# Replacements in a nanobody modelled against Hexamita inflata peptidylprolyl isomerase

The target was peptidylprolyl isomerase from *Hexamita inflata*.

Target sequence: MNIEKKILRPGDGQHFPLRGQTITIHYTGAFTNKTVFDSSRHRNQVYRFRLGLDQTIKAFDIFYQMSLREHVVIKVPWQLAYGELGLPNVVPPKTDVMFDLELLKID

Starting nanobody sequence, numbered sequentially: QVQLVESGGGLVQAGGSLRLSCTASGYTVSSLTMAWYRQAPGKERELVAAIYTDGSTLYADSVKGRFTISRDNTKNTVSLQMDSLKPEDTAVYYCNAVKRNDPSPMIKTFWGQGTQVTVSS

All structures and effects were computed, and none was measured experimentally.

## 1. S104→D/P105→F/K108→S

After S104→D/P105→F/K108→S in CDR3, the binder was predicted to hold the target about as tightly as its parent, the starting design. D104 traded hydrogen bonds with target D38 and Y82 for a salt bridge with R43. Proline 105 had rested on target Y27, Y47 and F60, whereas phenylalanine lay against D38, L87 and V90. S108 bonded to the backbone of target D54. Gains and losses may have cancelled, and the parent was kept.

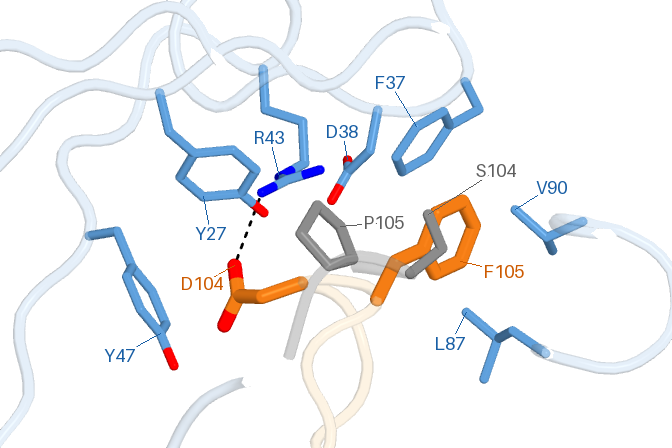
P105→F and S104→D near target Y27, D38, R43 and L87, with old side chains gray, new ones orange and target residues blue. Each close-up shows one of several predicted models, with close polar atoms joined by dashes; the text goes by what most predictions agree on, which may be fewer bonds.

## 2. D102→Y/P105→F

The D102→Y/P105→F variant, modelled with the target, was seemingly a stronger binder and became the parent. F105 again met target D38, L87 and V90, plus F37, while binder M106 took over proline's contacts with Y27 and F60. Neither residue at binder position 102 made a steady contact. Greater hydrophobic burial may explain the gain, although neither replacement was tested alone.

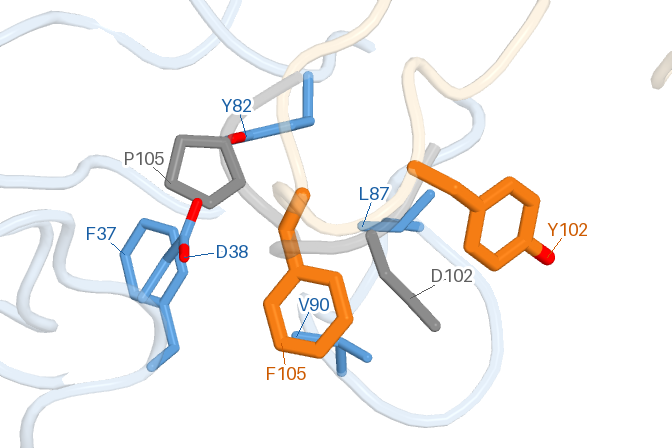
P105→F and D102→Y, with target F37, D38, Y82, L87 and V90.

## 3. Y52→M/F105→P/K108→S

Carrying Y52→M/F105→P/K108→S, the binder was greatly impaired in predicted binding relative to the parent. There, Y52 in CDR2 had bonded to the backbone of target L85 and touched P88, and K108 had lain against target D54 and Q55. Losing these side chains and the F105 ring plausibly removed several supports, but the variant could not be placed reliably.

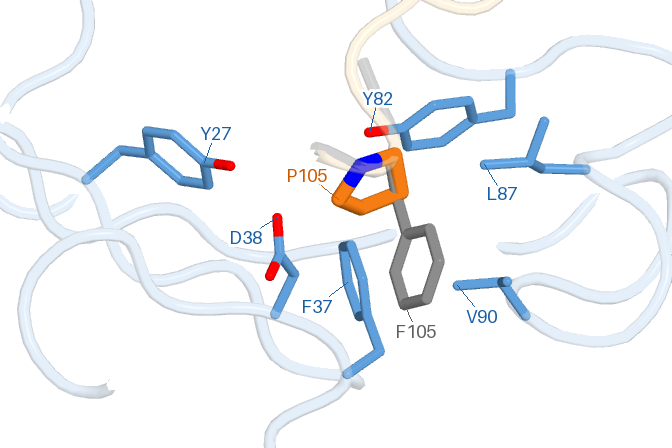
F105→P, with target F37, D38, Y82, L87 and V90.

## 4. Y102→D/S104→T

The Y102→D/S104→T variant was compared with the parent, and its predicted binding was judged worse. T104 settled against target R43 and Y47, which serine had only grazed, and binder position 102 still lacked a steady partner. The contacts did not explain the decline.

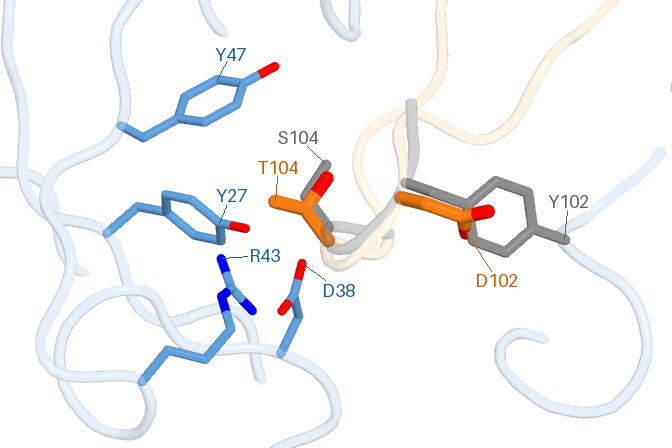
S104→T and Y102→D, with target Y27, D38, R43 and Y47.

## 5. S104→T/F105→K

After S104→T/F105→K, the binder was expected to hold the target far more loosely than the parent did. No dependable pose emerged. Lysine put a charge where phenylalanine had met the nonpolar target residues F37, L87 and V90, a likely penalty despite the nearby D38, though threonine may have contributed.

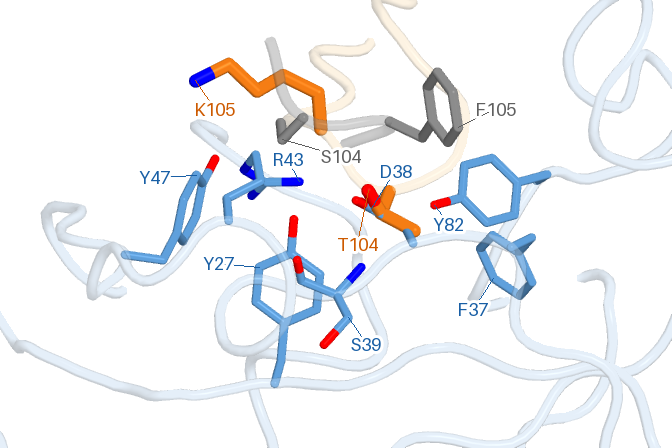
F105→K and S104→T on the parent's pose, with target F37, D38, R43 and Y47.

## 6. R100→Q/K108→Q

Modelled in complex, the R100→Q/K108→Q variant appeared to be a stronger binder and was carried forward. Q100 packed against target L87, which arginine had only brushed. Q108 kept lysine's contact with target Q55 but not D54, and binder M106 reached target I57. Shorter, neutral side chains may suit these CDR3 flanks better than long, charged ones.

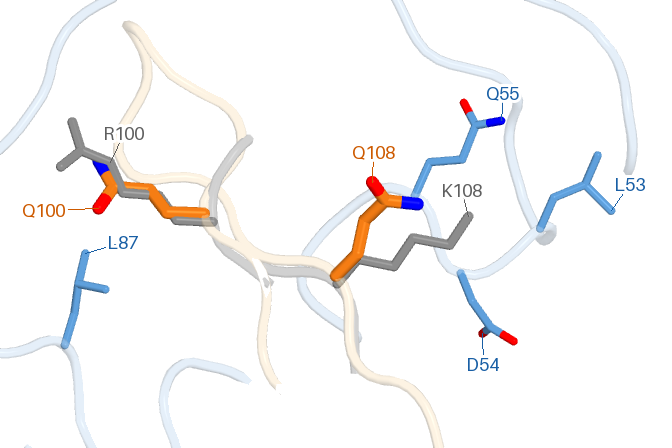
K108→Q and R100→Q, with target L53, D54, Q55 and L87.

## 7. T33→I/I107→L

With T33→I/I107→L, computed binding was impaired relative to the parent. Position 33 in CDR1 remained at the fringe of target L85 and P88. L107 kept isoleucine's contact with target Y82 but exchanged I57 for L87. These modest changes did not reveal which replacement was responsible.

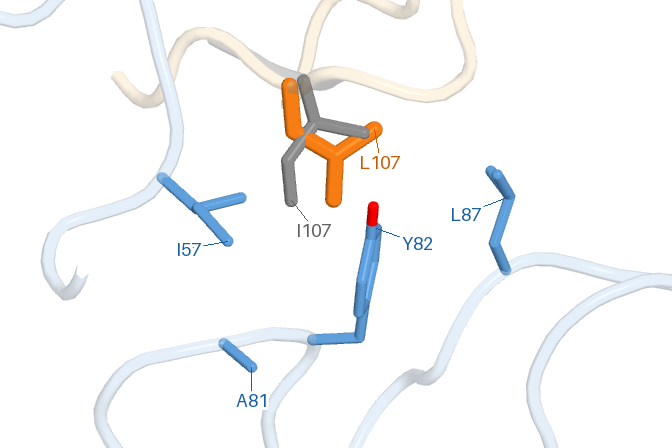
I107→L, with target I57, A81, Y82 and L87.

## 8. Q100→Y/S104→Y

Assessed against the parent, the Q100→Y/S104→Y variant was predicted to bind worse. Y100 reached target P88 as well as L87, and Y104 added packing on target R43 and a hydrogen bond to Q45. However, binder N101 lost its bond to target Q55, and binder P103 left R43. The larger rings may have made their contacts at the expense of neighbouring loop residues.

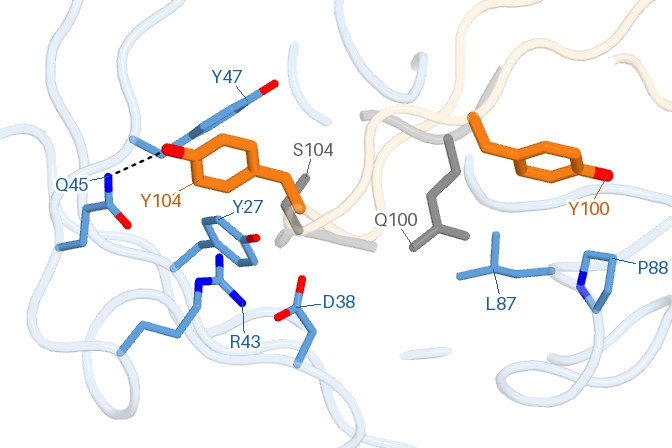
S104→Y and Q100→Y, with target R43, Q45, Y47, L87 and P88.

## 9. T57→L/N101→G/I107→L

After T57→L/N101→G/I107→L, the binder was predicted to hold the target more tightly and became the parent. Binder position 57 in CDR2 made no steady contact before or after. G101 gave up asparagine's hydrogen bond to the backbone of target Q55, which the L107 backbone now engaged.

The pose shifted. F105 entered a largely hydrophobic pocket of target I25, Y27, Y47, F49, T56, I57 and F60. Binder Y102 formed hydrogen bonds with target R43 and Y47, as did S104 with target D38 and Y82. Glycine's flexibility may have allowed the loop to reseat, but its effect was not isolated.

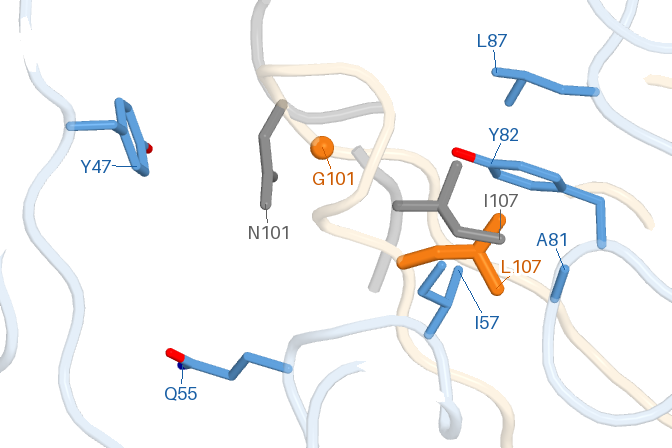
I107→L and N101→G, with target Y47, Q55, I57 and Y82.

## 10. Y52→V/F105→L

The modelled Y52→V/F105→L variant was seemingly a much weaker binder than the parent. Its placement was uncertain, so the explanation rested on chemistry. Valine could not reproduce tyrosine's hydrogen bond to the backbone of target L85, and leucine probably filled the aromatic-lined pocket less well than phenylalanine.

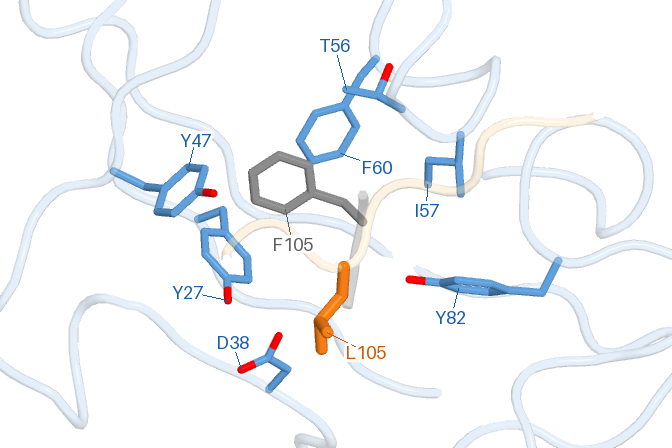
F105→L on the parent's pose, with target Y27, Y47, I57 and F60.

## 11. Y102→F/S104→D

Carrying Y102→F/S104→D, the binder was severely impaired in predicted binding. F102, lacking the hydroxyl, no longer engaged target R43 and also lost the backbone bond to Y47. D104 touched target Y47 instead of bonding to D38 and Y82, and binder F105 moved from target I25 toward F37. Aspartate had been tolerated in variant 1, but in this parent it may have been repelled by target D38.

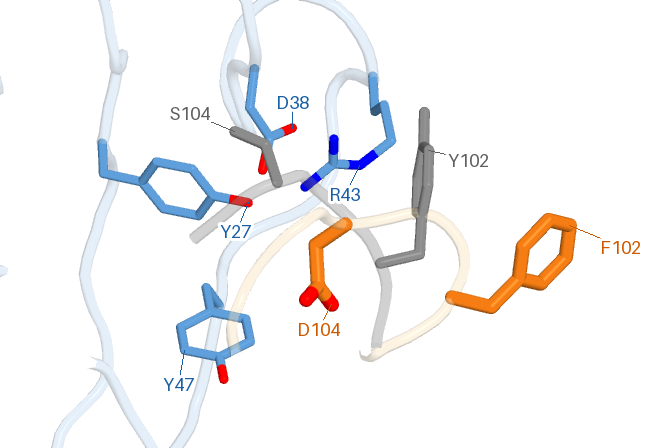
S104→D and Y102→F, with target Y27, D38, R43 and Y47.

## 12. Y52→F/L58→D/F105→R

The Y52→F/L58→D/F105→R variant was set against the parent, and its computed binding was far worse. F52 kept target P88 but lost the hydrogen bond to L85, while position 58 in CDR2 stayed peripheral. R105 lay outside the pocket, against target D38, L87 and V90, probably because burying its charge was costly. Binder Y102 also lost its hydrogen bonds.

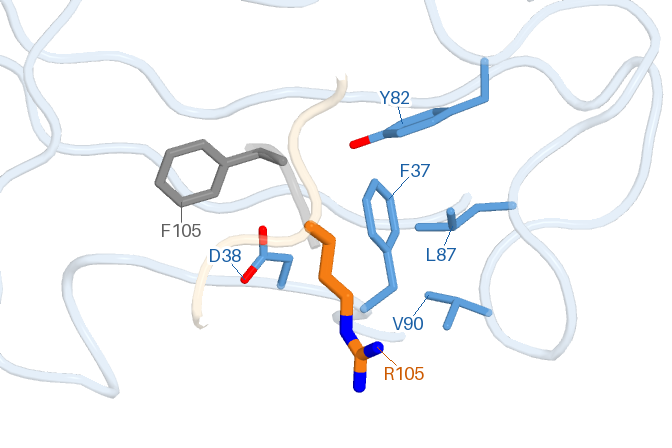
F105→R, with target F37, D38, Y82, L87 and V90.

## 13. V98→M/Q100→V/Y102→N

After V98→M/Q100→V/Y102→N in CDR3, the predicted hold on the target was far looser than the parent's. M98 gained packing on target L85, and V100 preserved the contact with L87. N102, however, lost tyrosine's bonds to target R43 and Y47, and binder P103 left Y27 and Y47. Asparagine may have been too short to secure this part of the loop.

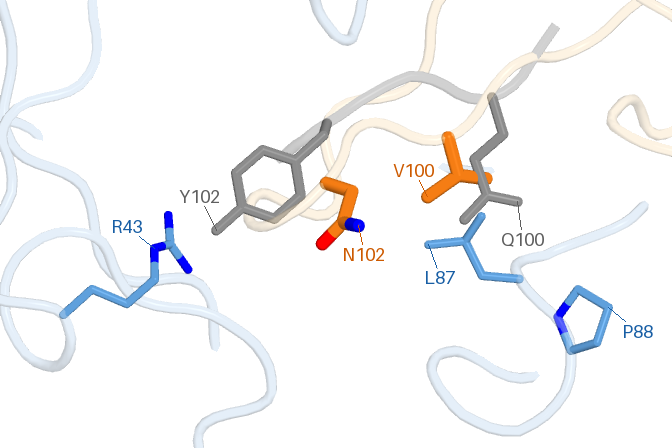
Q100→V and Y102→N, with target R43, L87 and P88.

## 14. A35→Y/L58→M

In the model, the A35→Y/L58→M variant appeared to be a far weaker binder than the parent. No reliable complex was obtained. The small A35 in CDR1 had sat against target L85, so tyrosine plausibly crowded that spot. Binder L58 had only skimmed target E84 and L85, although a contribution from methionine could not be excluded.

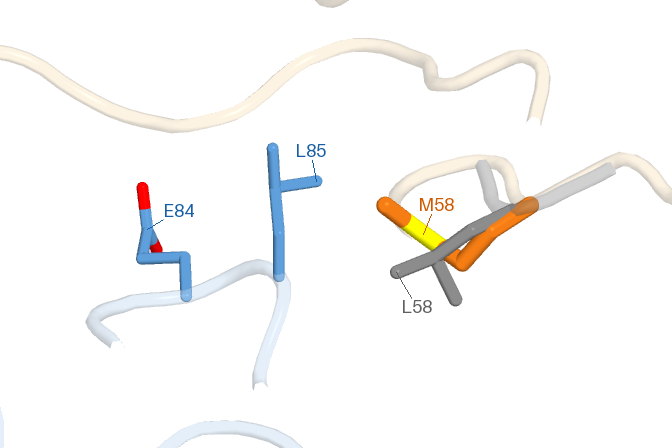
L58→M on the parent's pose, with target E84 and L85.

## 15. S104→D/L107→V

With S104→D/L107→V, expected binding was greatly impaired relative to the parent. D104 again forfeited serine's hydrogen bonds to target D38 and Y82. V107 still touched target Y82 but lost the backbone bond to Q55. Binder Y102 also released target R43 and Y47, suggesting that the loop's contacts depended on one another.

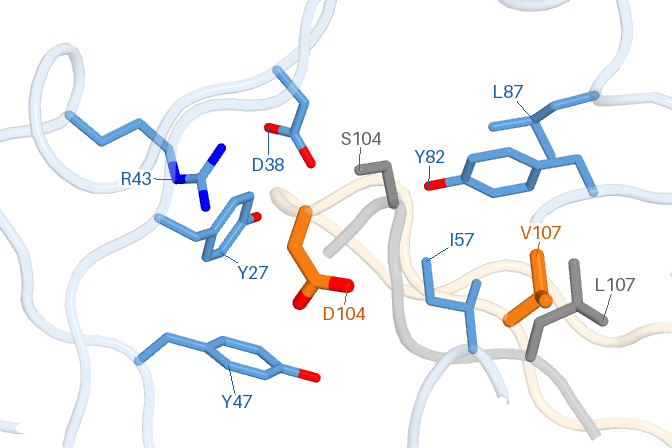
L107→V and S104→D, with target D38, Y47, I57 and Y82.

## 16. Y52→I/P103→E

The Y52→I/P103→E variant was judged far worse than the parent in predicted binding. Its pose could not be established. Isoleucine removed the side-chain hydrogen bond to target L85. Glutamate introduced charge and flexibility where proline had rested on the rings of target Y27 and Y47. Either change could have been responsible.

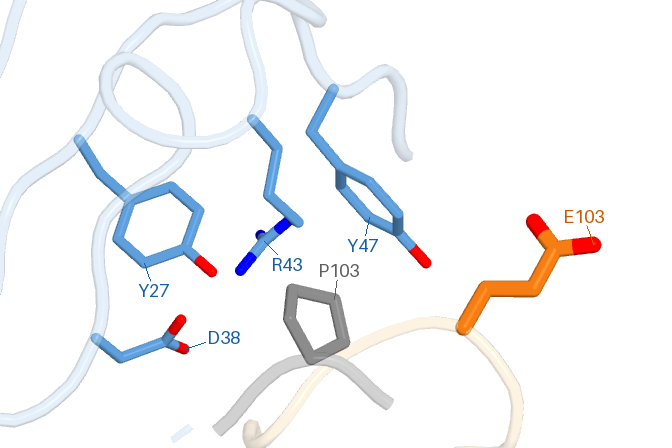
P103→E on the parent's pose, with target Y27, D38, R43 and Y47.

## 17. S104→T/F105→Y

After S104→T/F105→Y, the binder was predicted to hold the target much more loosely than the parent did. T104 leaned on target Y27 and Y47 without serine's hydrogen bonds. Y105 lay against target F37, D38, L87 and V90, leaving Y27 and F60 to binder M106. The parent's arrangement may have had little room for an added methyl or hydroxyl.

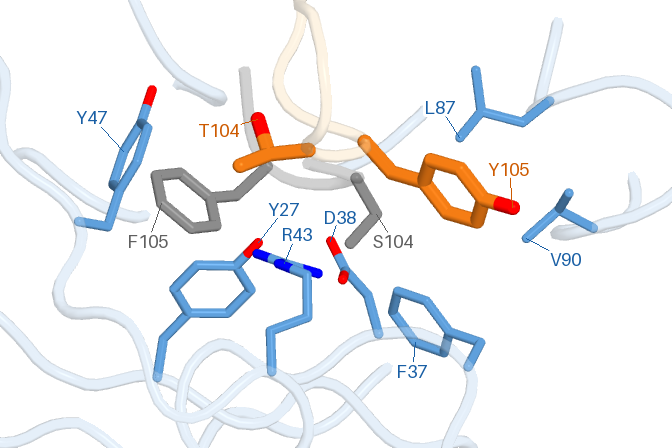
F105→Y and S104→T, with target Y27, F37, D38, Y47 and L87.

## Final design and target preferences

Variant 9 was the best design, with a confidently modelled interface and far better predicted binding than the start. It accumulated T57→L/R100→Q/N101→G/D102→Y/P105→F/I107→L/K108→Q.

Final sequence: QVQLVESGGGLVQAGGSLRLSCTASGYTVSSLTMAWYRQAPGKERELVAAIYTDGSLLYADSVKGRFTISRDNTKNTVSLQMDSLKPEDTAVYYCNAVKQGYPSFMLQTFWGQGTQVTVSS

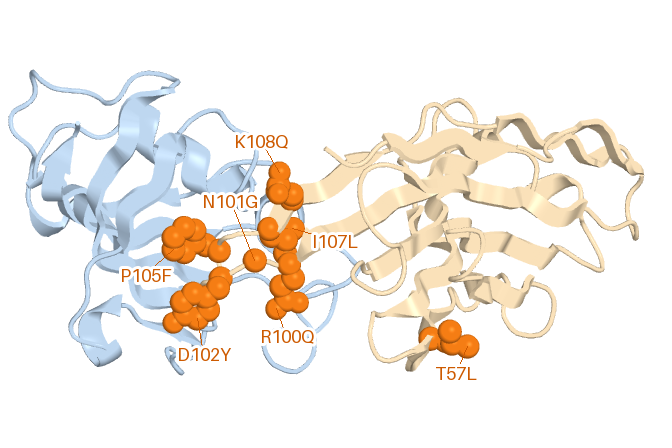
The final complex, with the target pale blue, the binder pale orange and side chains differing from the start as orange spheres.

The predictions favored a CDR3 that seated phenylalanine 105 in the hydrophobic pocket around target Y27, Y47, I57 and F60. Around it, they favored tyrosine 102 bonding to target R43, proline 103 on the aromatic rings, and a small serine 104 bonding to target D38 and Y82. Glycine 101, leucine 107 against target Y82, and neutral glutamines at 100 and 108 accompanied this arrangement. A second patch, target E84, L85 and P88, was served by the binder's small A35, framework L47 and hydrogen-bonding Y52.

The predictions disfavored charge at binder positions 103 and 105, bulk at 35 and loss of Y52. Once F105 occupied the pocket, even variants with conservative changes at 102, 104 or 105 fared far worse. Because replacements always came in combination, these preferences for individual positions remained inferences.